The target is LolD, the ATP-binding protein of the bacterial lipoprotein-releasing system.

Target sequence: MITIKGVKKNYGNTSVLKGIDATISKGDFITLVGASGAGKSTLLHLIAGLDTSTDGSIKFNGISLEDMTKSDLNTFRNSHVGLVFQFHNLLPELTALENTTLPKWIGGSMDDQAKARALELLELLGIADRADHLPSELSGGEQQRVALARALMNEPEILLADEPTGNLDSANAQAVHELLINLNEKFGQTIVVVTHNEALASLGNRHWKMTDGSLLQS

Starting nanobody, numbered sequentially rather than by an antibody scheme: QLQLQESGPGLVKPSETLSLTCTVSGGSTNFRYSILGWIRQPPGKGLEWIGHIYGGENTYYNPSLENRVTISVDTSKNQFSLKLSSVTAADTAVYYCARATIASDDFDHRGQGTLVTVSS

Computed backbone of the complex, before any changes:
């Protein structure tokens, strides 16, 4: 699915990624750990097509992200990548249902089928009774479930999560961990999770550790 | 808005295959993130779980039935099906199709049910 070859990332004189080589296979559940500032979020953002490497290549199904135009990268992110962040970034003026459908609006394919799918995703994730609520009316755990529903809306080939339970209490964090396990084990969703949560870091079939811009794979 | 409707023969002979179809309407046409399943209620008994299919591909069956049961999906018709082979009178029951959530064996949406009698 994804091939990472010799990827480097610099910000001015600061070297953040120092040559990353890795592969991501369909159905993988990869946990990425390491100290703050080690480069974890930087690597995740490069894989997501949110930023551009300084050197090396990232290929998605044999197509290099570095060769894509800005328009092609936007289509890549909208169509193939689901993103979940520590801070969910829900639009405060939109309901849970409306936030969930955003990827279809952005991609130009919003219709009655998209709305039905969004309701089904909210139901799958146990928050259908909150579909008409604004983010200010949702708990942090409920907000993350909406963000997860939104991330799944376009049936992404890969789900990328950056500290997805970092703002949640232990009960809500455990509930989100169970959702991620089921998405991978039952639905075959490819997942890469950046986390320092020990329980979440112990999950998955592959474990990556980042130290000072270098990746160790186990 | 989501509706599930069972269809199929109400009478099946012993040793034959019970075959039921569930038609899903009022929902999306894509089962990628759907948990679909079958349950049954034998006369005078409680509900019995038969199995689930996740995303139209991954199946999990009740261990007591797993060697006789097949659940499959036809996305082009918004349908999923149950086949139960080598039936006996013990398989006489009301059969329900249903849709579940990730977190449990609870079925949030269930059809009205269809009685299937196994008799000569």
């Amino acid at each position: 699915m994804i091939t990472i070859k010799g990827v480097k990332k610099n910000y001015g004189n600061t070297s953040v990624l120092k040559g990353i080589d890795a592969t991501i296979s369909k159905g993988d559940f990869i946990t990425l750990v390491g100290a703050s500032g080690a480069g974890k979020s930087t690597l995740l953002h490069l894989i997501a097509g949110l930023d551009t490497s300084t050197d090396g290549s990232i290929k998605f199904n044999g197509i290099s992200l570095e060769d894509m135009t800005k328009s092609d990268l936007n289509t890549f992110r909208n169509s193939h990548v689901g993103l979940v962040f520590q801070f969910h970034n829900l639009l405060p003026e939109l309901t849970a249902l409306e936030n969930t459908t955003l990827p279809k609006w952005i991609g130009g394919s919003m219709d009655d089928q998209a709305k039905a799918r969004a309701l089904e995703l909210l139901e799958l994730l146990g928050i259908a009774d909150r579909a008409d609520h604004l983010p200010s009316e949702l708990s942090g755990g409920e907000q993350q479930r909406v963000a997860l529903a939104r991330a799944l809306m376009n049936e992404p080939e890969i789900l990328l999560a950056d500290e997805p339970t970092g703002n949640l209490d232990s009960a809500n964090a455990q509930a989100v961990h169970e959702l991620l396990i089921n998405l991978n084990e039952k639905f075959g969703q490819t997942i890469v999770v950046v986390t320092h949560n020990e329980a979440l870091a112990s999950l998955g079939n592959r474990h990556w550790k980042m130290t000072d811009g270098s990746l160790l794979q186990s | 808005q989501l509706q599930l409707q069972e269809s199929g023969p109400g009478l099946v002979k012993p040793s034959e295959t019970l075959s039921l179809t569930c038609t899903v309407s009022g929902g999306s046409t894509n089962f990628r993130y759907s948990i679909l399943g079958w349950i049954r209620q034998p006369p005078g008994k409680g509900l019995e779980w038969i199995g689930h299919i996740y995303g139209g591909e991954n199946t999990y069956y009740n261990p007591s039935l797993e060697n006789r049961v097949t659940i499959s999906v036809d996305t082009s018709k918004n349908q999923f099906s149950l086949k139960l082979s080598s039936v006996t009178a013990a398989d006489t029951a009301v059969y329900y199709c249903a849709r579940a959530t990730i977190a449990s064996d609870d079925f949030d949406h269930r059809g009205q049910g269809t009685l299937v009698t196994v008799s000569s």

All structures and outcomes here are computed rather than measured, so real binding may differ.

## Round 1: position 54

Does p.Tyr54Glu make a better binder than the starting design, our first parent?

Prediction: Yes, a far better one, and it becomes the parent. The binder's Tyr54, in CDR2, rests against target Lys186 and Phe187. Glutamate gives up the phenylalanine but stays against the lysine and forms a salt bridge with it. That charge pairing probably drives the gain, although contacts also shift in CDR1 and CDR3.

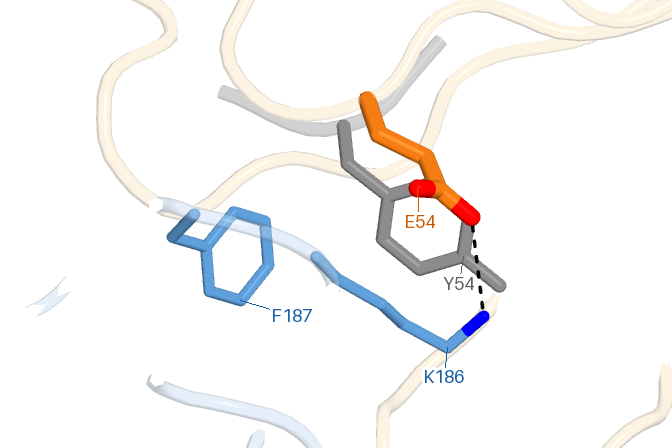
The p.Tyr54Glu swap beside target Lys186 and Phe187, with the old side chain gray, the new one orange and target residues blue. Here and below, any dashes link polar atoms that lie close in one sampled model; only those that persist from model to model count as bonds in the text.

## Round 2: position 35

Were the binder to carry p.Ile35Tyr, how would it fare?

Prediction: Likely far worse than the parent. In the parent, Ile35 of CDR1 lies against target Lys186 and Phe187. The variant has no reliable modelled pose, so we can only infer that the bulkier ring fits poorly here.

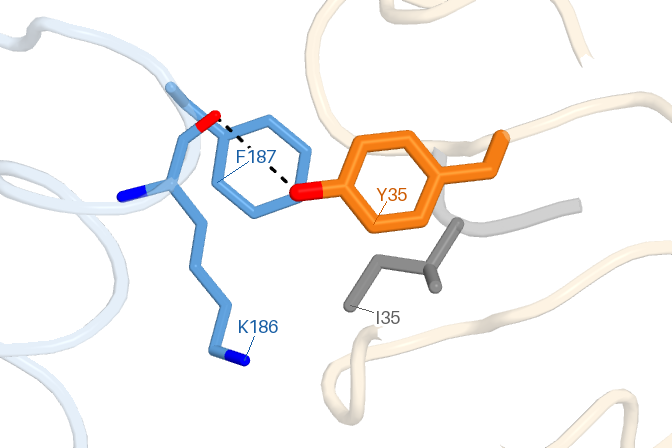
The p.Ile35Tyr swap with target Lys186 and Phe187.

## Round 3: position 101

Could p.Thr101Arg strengthen binding?

Prediction: No, it likely weakens binding greatly. The binder's Thr101, in CDR3, nestles against target Glu123 and Leu124. Arginine might seem a natural partner for the glutamate, but the variant cannot be placed with confidence. Perhaps a long side chain has too little room, whatever its charge.

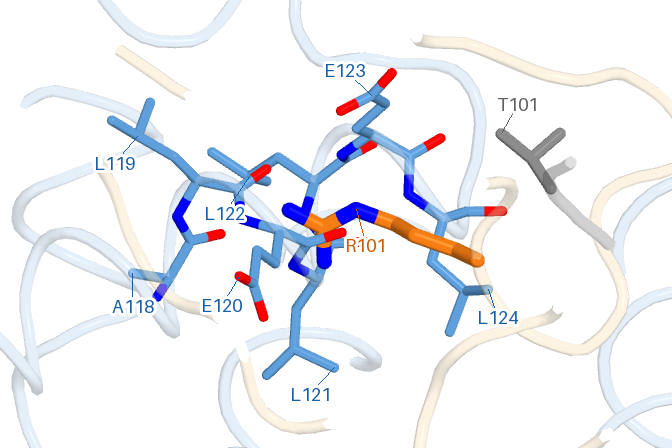
The p.Thr101Arg variant laid onto the parent's pose, along target residues Ala118 to Leu124.

## Round 4: position 30

Is binding increased, decreased or unchanged by p.Asn30Arg?

Prediction: About unchanged, so the parent stays. In CDR1, a hydrogen bond from Asn30 to target Glu155 gives way to a salt bridge. However, the new arginine sits near the like charge of target Arg117, and binder Ser28 loses a hydrogen bond to target Glu120. These effects may cancel.

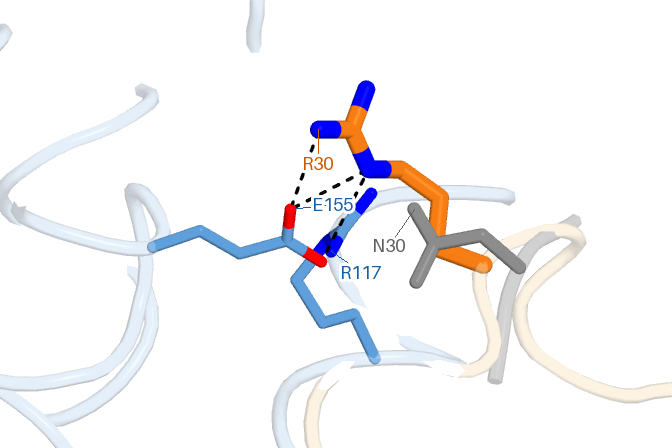
The p.Asn30Arg swap with target Arg117 and Glu155.

## Round 5: position 32

Is the p.Arg32Leu version a better binder than the parent?

Prediction: No, it is a poorer binder. Arg32 in CDR1 contacts target Glu155 and Phe187 and hydrogen-bonds to the latter's backbone. Leucine, whose side chain cannot make that bond, keeps only Glu155. Letting go of Phe187 plausibly explains the decline.

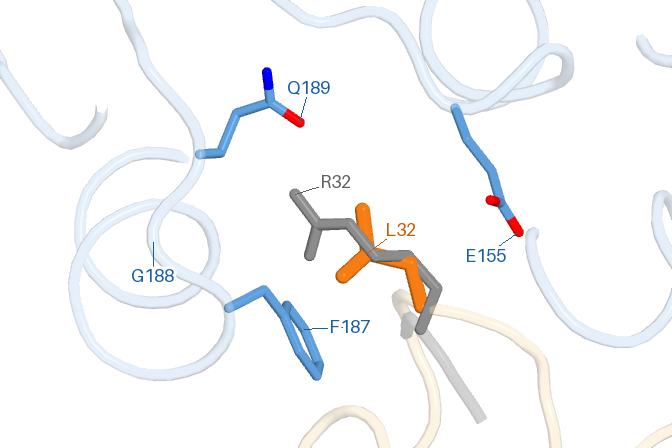
The p.Arg32Leu swap with target Glu155, Phe187, Gly188 and Gln189.

## Round 6: position 102

How would a binder carrying p.Ile102Leu fare?

Prediction: Likely better than the parent, which it replaces. Ile102 in CDR3 sits in a largely hydrophobic patch that includes target Leu124, Leu179, Leu183 and Phe187, with a backbone-to-backbone hydrogen bond to Leu124. Leucine keeps these and reaches target Lys186, while losing contact with target Leu125 and a hydrogen bond to target Asn182. Branching farther from the backbone may suit the patch, but the contacts alone do not explain the gain.

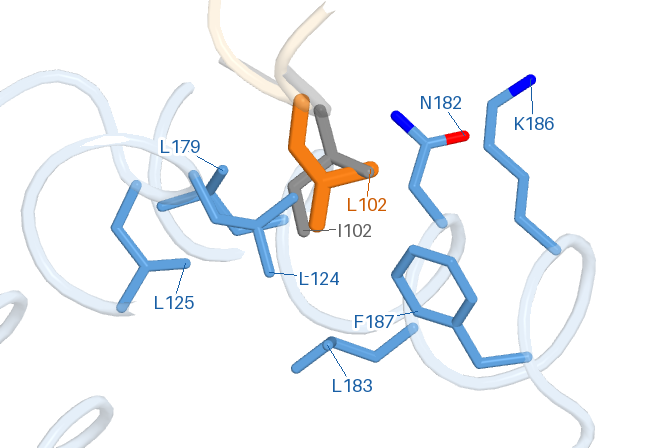
The p.Ile102Leu swap among target Leu124, Leu125, Leu179, Asn182, Leu183, Lys186 and Phe187.

## Round 7: position 54

Could p.Glu54Gln tighten the binder's hold?

Prediction: No, it likely loosens it. Glutamine is close to glutamate in size and still lies against target Lys186, but it is neutral and the salt bridge disappears. This supports charge as the source of the gain in round 1.

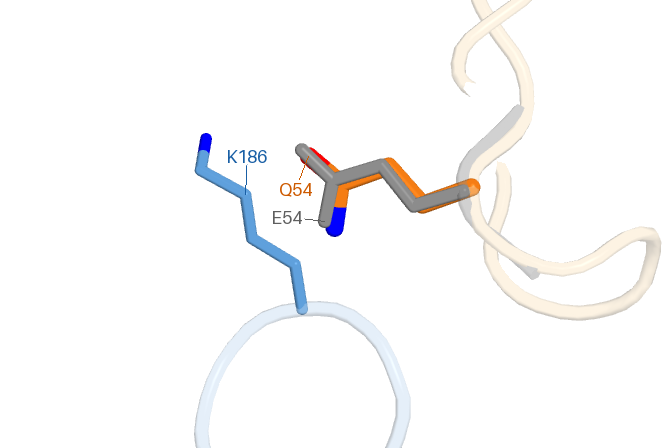
The p.Glu54Gln swap beside target Lys186.

## Round 8: position 29

Does p.Thr29Val leave binding increased, decreased or unchanged?

Prediction: Decreased. Thr29 in CDR1 rests on target Gln113, whereas valine only grazes target Glu120. Neighbouring binder Ser28 loses its contact with target Arg117 and its hydrogen bonds to Glu120. Since threonine and valine have similar shapes, the hydroxyl may help seat this stretch of loop.

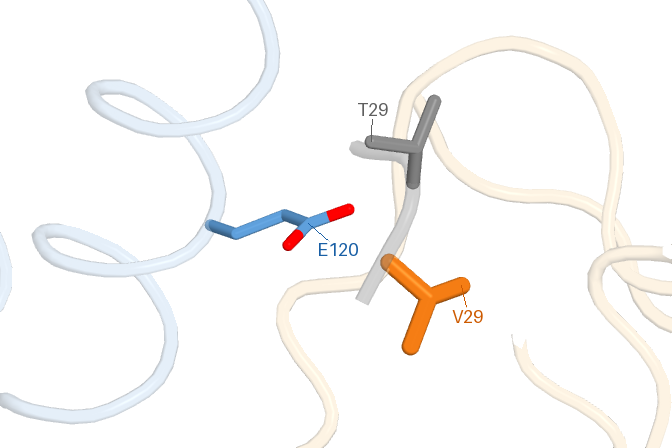
The p.Thr29Val swap near target Glu120, with the parent laid onto the variant's pose.

## Round 9: positions 29, 54 and 101

Do p.Thr29Val, p.Glu54Tyr and p.Thr101Gly together make a better binder?

Prediction: No, a poorer one. The binder's Val29 finds no lasting contact, its Tyr54 regains target Phe187 but forfeits the salt bridge, and its Gly101 only brushes target Glu123 and Leu124. New contacts from binder Phe31 apparently do not compensate. Earlier rounds count against both Val29 and Tyr54, so the glycine's share is unknown.

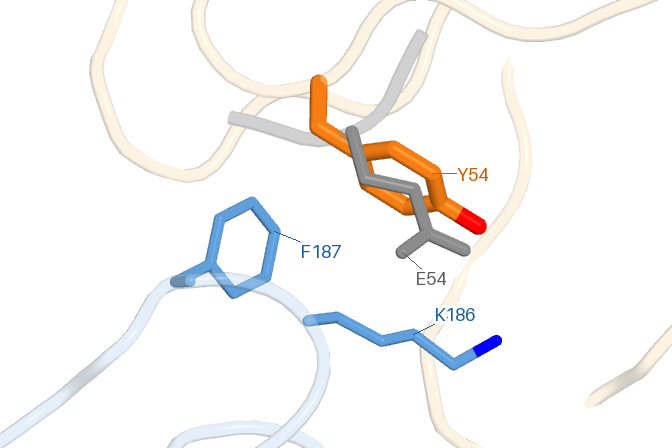
The p.Glu54Tyr swap with target Lys186 and Phe187.

## Round 10: position 109

Were the binder to carry p.His109Tyr, how would it compare with the parent?

Prediction: Likely far worse. His109 in CDR3 hydrogen-bonds to target Glu123, while tyrosine makes no stable contact. Binder Thr29, Arg99 and Leu102 also lose contacts, suggesting that the larger ring disturbs more than its own site.

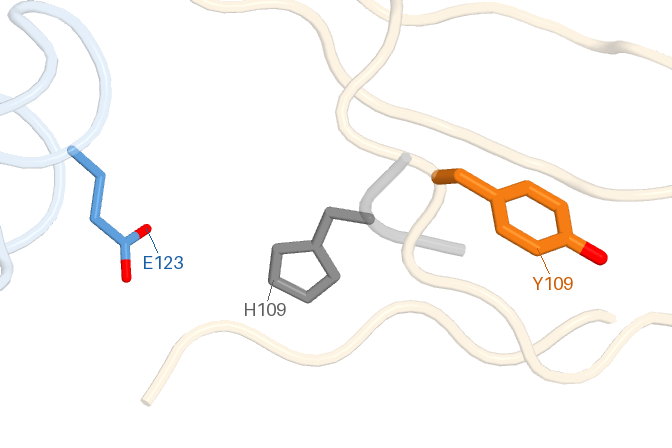
The p.His109Tyr swap beside target Glu123.

## Round 11: positions 34, 54 and 103

Could p.Ser34Leu, p.Glu54Tyr and p.Ala103Val together boost binding?

Prediction: Yes, they likely do, and all three pass into the new parent. In CDR1, Ser34 hardly reaches target Phe187, whereas Leu34 settles against target Glu120. In CDR3, Val103 turns alanine's glancing contacts with target Leu125 and Gly126 into firmer packing. Binder Tyr54 again trades the salt bridge for target Phe187.

Since glutamate beats tyrosine in round 1, the added hydrophobic bulk at 34, 103 or both may outweigh a cost at 54. This round cannot separate their contributions.

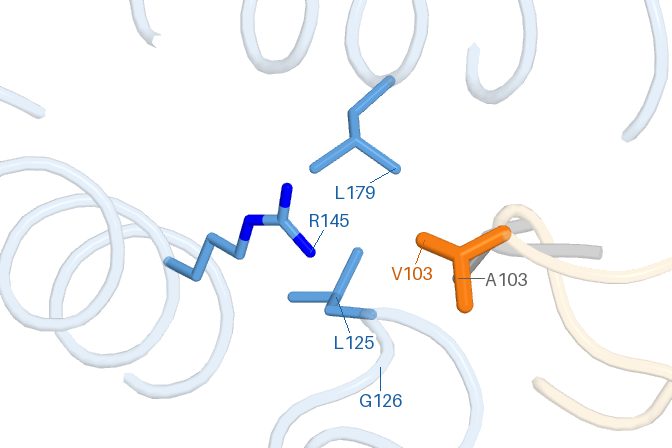
The p.Ala103Val swap with target Leu125, Gly126, Arg145 and Leu179.

## Round 12: positions 35, 101 and 102

With p.Ile35Glu, p.Thr101Met and p.Leu102Thr, is binding increased, decreased or unchanged?

Prediction: Greatly decreased. All three parent residues touch target Leu124, and binder Ile35 and Leu102 also meet target Phe187. No trustworthy pose emerges for the variant. A charge and a hydroxyl probably suit this oily surface badly, and methionine may crowd it, but no single swap can be blamed.

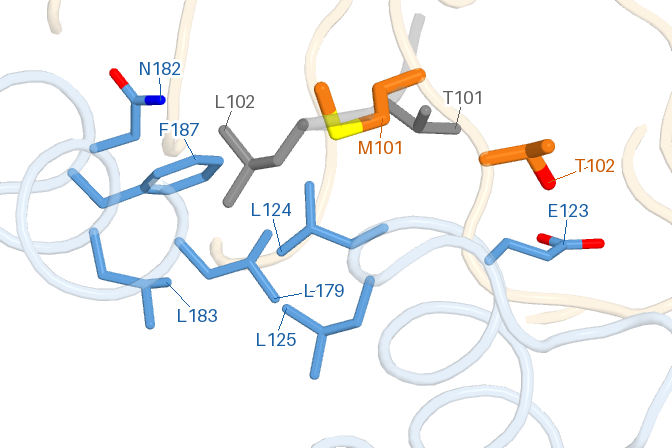
The p.Leu102Thr and p.Thr101Met swaps laid onto the parent's pose, near target Glu123, Leu124, Leu179, Leu183 and Phe187.

## Round 13: positions 34, 101 and 102

Is a binder with p.Leu34Glu, p.Thr101Leu and p.Leu102Ile better than the parent?

Prediction: No, it is far poorer. Its pose is too uncertain to read, leaving only the parent's contacts as a guide. Binder Leu34 lies against target Glu120, which could repel a glutamate, and leucine adds bulk where binder Thr101 meets target Glu123 and Leu124. The third swap undoes round 6. Any of these may contribute.

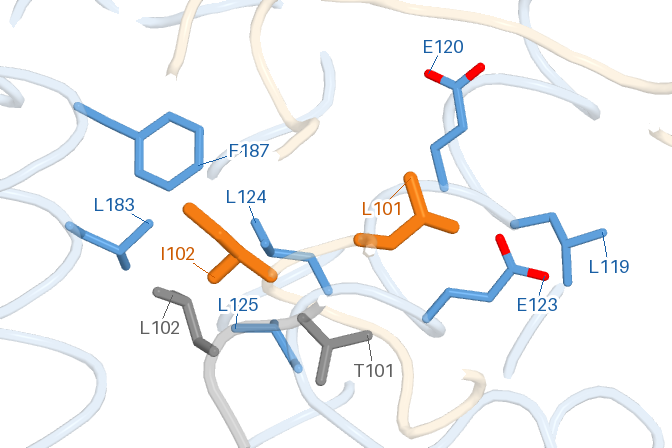
The p.Leu102Ile and p.Thr101Leu swaps laid onto the parent's pose, near target Glu120, Glu123, Leu124, Leu183 and Phe187.

## Round 14: positions 29, 33 and 102

How would the binder fare with p.Thr29Val, p.Tyr33Phe and p.Leu102Ile?

Prediction: Likely far worse than the parent. Tyr33 in CDR1 lies among target Arg117, Leu121, Leu124, Leu152 and Glu155, hydrogen-bonding to the Leu152 backbone. Phenylalanine lacks that bond and exchanges Arg117 and Leu124 for target Leu183 and Phe187. Binder Val29 leaves target Gln113 and binder Ser28 loses contacts, while Ile102 stays in its patch. The swaps at 29 and 102 are already disfavored, so the cost of losing tyrosine's hydroxyl is unclear.

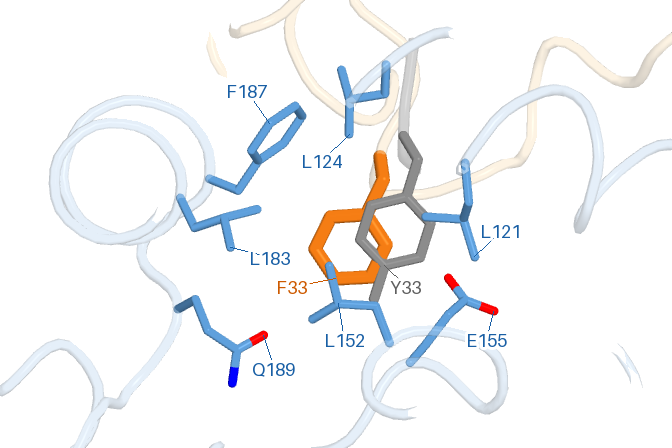
The p.Tyr33Phe swap among target Leu121, Leu124, Leu152, Glu155, Leu183, Phe187 and Gln189.

## Round 15: position 102

Could p.Leu102Ser improve binding?

Prediction: No, it likely reduces it. Serine merely skims target Glu123 and Leu124, losing both leucine's hydrophobic packing and its backbone hydrogen bond. It appears too small and polar to fill this site.

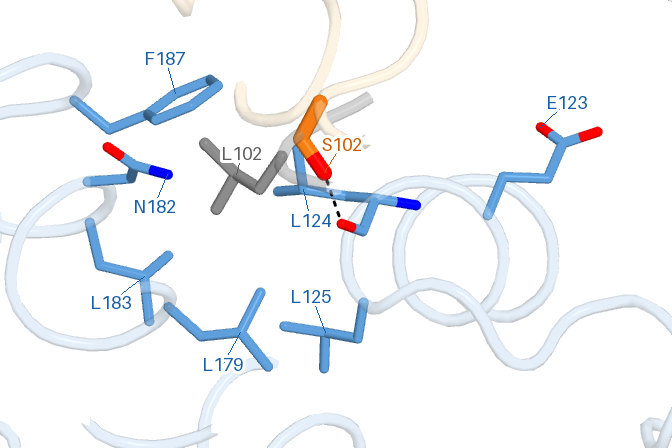
The p.Leu102Ser swap with target Glu123, Leu124, Leu179, Leu183 and Phe187.

## Round 16: position 55

Would you class binding after p.Gly55Trp as increased, decreased or unchanged?

Prediction: Sharply decreased. Gly55 in CDR2 only just reaches target Phe187, and tryptophan, for all its size, finds no consistent partner. CDR1 also rearranges its contacts, with Ser28 losing some and Phe31 gaining others. The CDR2 loop may need glycine's small size or flexibility.

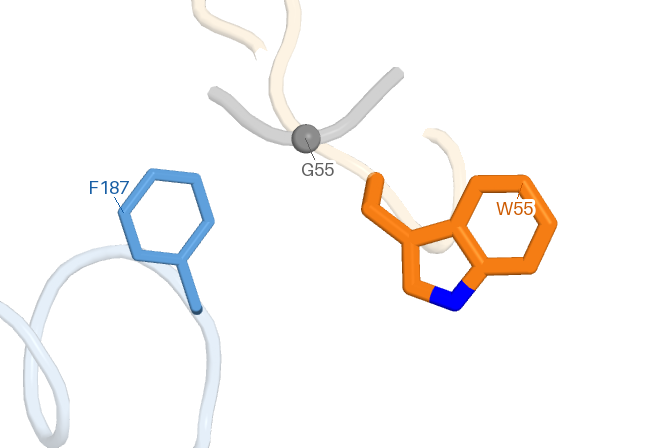
The p.Gly55Trp swap near target Phe187.

## Round 17: position 102

Does p.Leu102Ile on its own give a better binder?

Prediction: No, a poorer one. Isoleucine touches the same target residues and keeps the backbone hydrogen bond to target Leu124, so the contacts offer no explanation. The result agrees with round 6 and suggests a preference for leucine's shape.

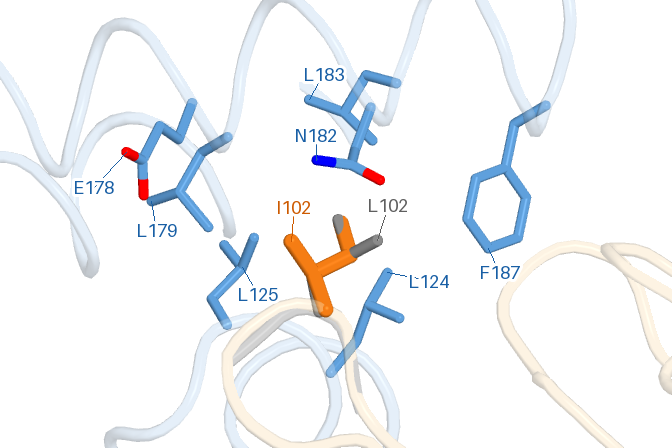
The p.Leu102Ile swap among target Leu124, Leu179, Asn182, Leu183 and Phe187.

## Round 18: position 101

Were the binder to carry p.Thr101Gln, how would it do?

Prediction: Likely far worse than the parent. Glutamine leaves threonine's place against target Glu123 and Leu124 for target Gly126, while binder Val103 moves from Gly126 to target Glu178 and Leu179. As with arginine, a longer side chain seems unable to sit where threonine does.

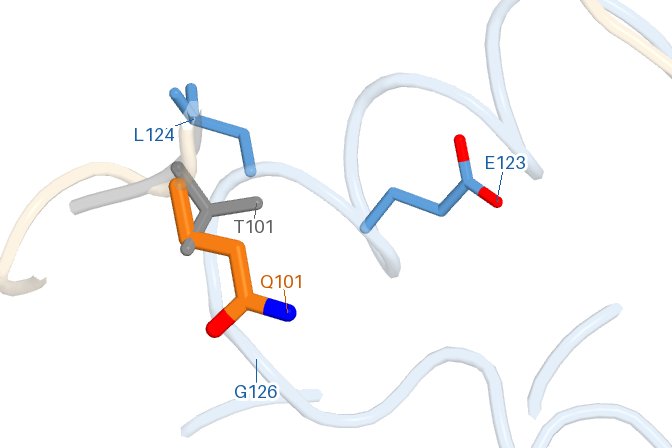
The p.Thr101Gln swap with target Glu123, Leu124 and Gly126.

## What the predictions favor

The best design is the parent from round 11, which has a confidently modelled interface and is predicted to bind far better than the start. It carries p.Ser34Leu, p.Ile102Leu and p.Ala103Val, with position 54 back at tyrosine.

Final sequence: QLQLQESGPGLVKPSETLSLTCTVSGGSTNFRYLILGWIRQPPGKGLEWIGHIYGGENTYYNPSLENRVTISVDTSKNQFSLKLSSVTAADTAVYYCARATLVSDDFDHRGQGTLVTVSS

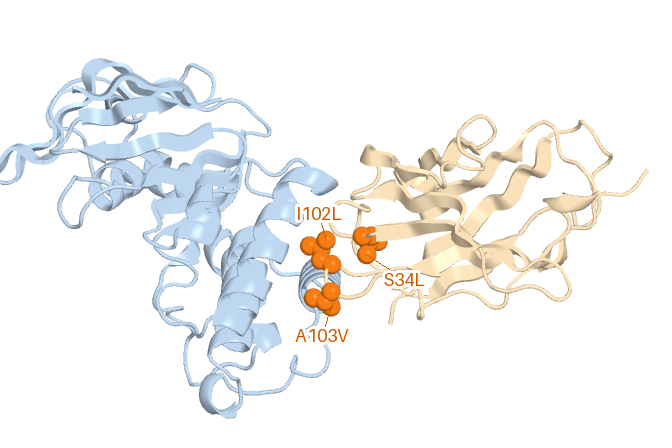
The whole final complex, with the target pale blue, the binder pale orange and side chains that differ from the start as orange spheres.

The predictions favor a binder that covers the hydrophobic surface around target Leu124, Leu179, Leu183 and Phe187 with closely fitting side chains. On the binder, that means leucine at 102 over isoleucine or serine, isoleucine at 35 and a compact threonine at 101, with Tyr33 extending the cover toward target Leu121 and Leu152. Binder Leu34 and Val103 are favored as part of a combination, though neither is tested alone.

Around this core, the predictions favor keeping polar partners: binder Ser28 with target Glu120, binder Thr29 with target Gln113, and binder Arg32 with the backbone of target Phe187. Histidine is preferred to tyrosine at binder position 109, although its bond to target Glu123 is not evident in the final complex. At 54, glutamate paired with target Lys186 beats tyrosine and glutamine in single swaps, but it is untested alongside Leu34 and Val103.

The changes to avoid, as modelled, are long side chains at 101, large rings at 35 or 55, hydrophobic replacements at 29 or 32, and a small polar residue at 102. A new salt bridge may also bring nothing when a like charge sits beside it, as at binder position 30.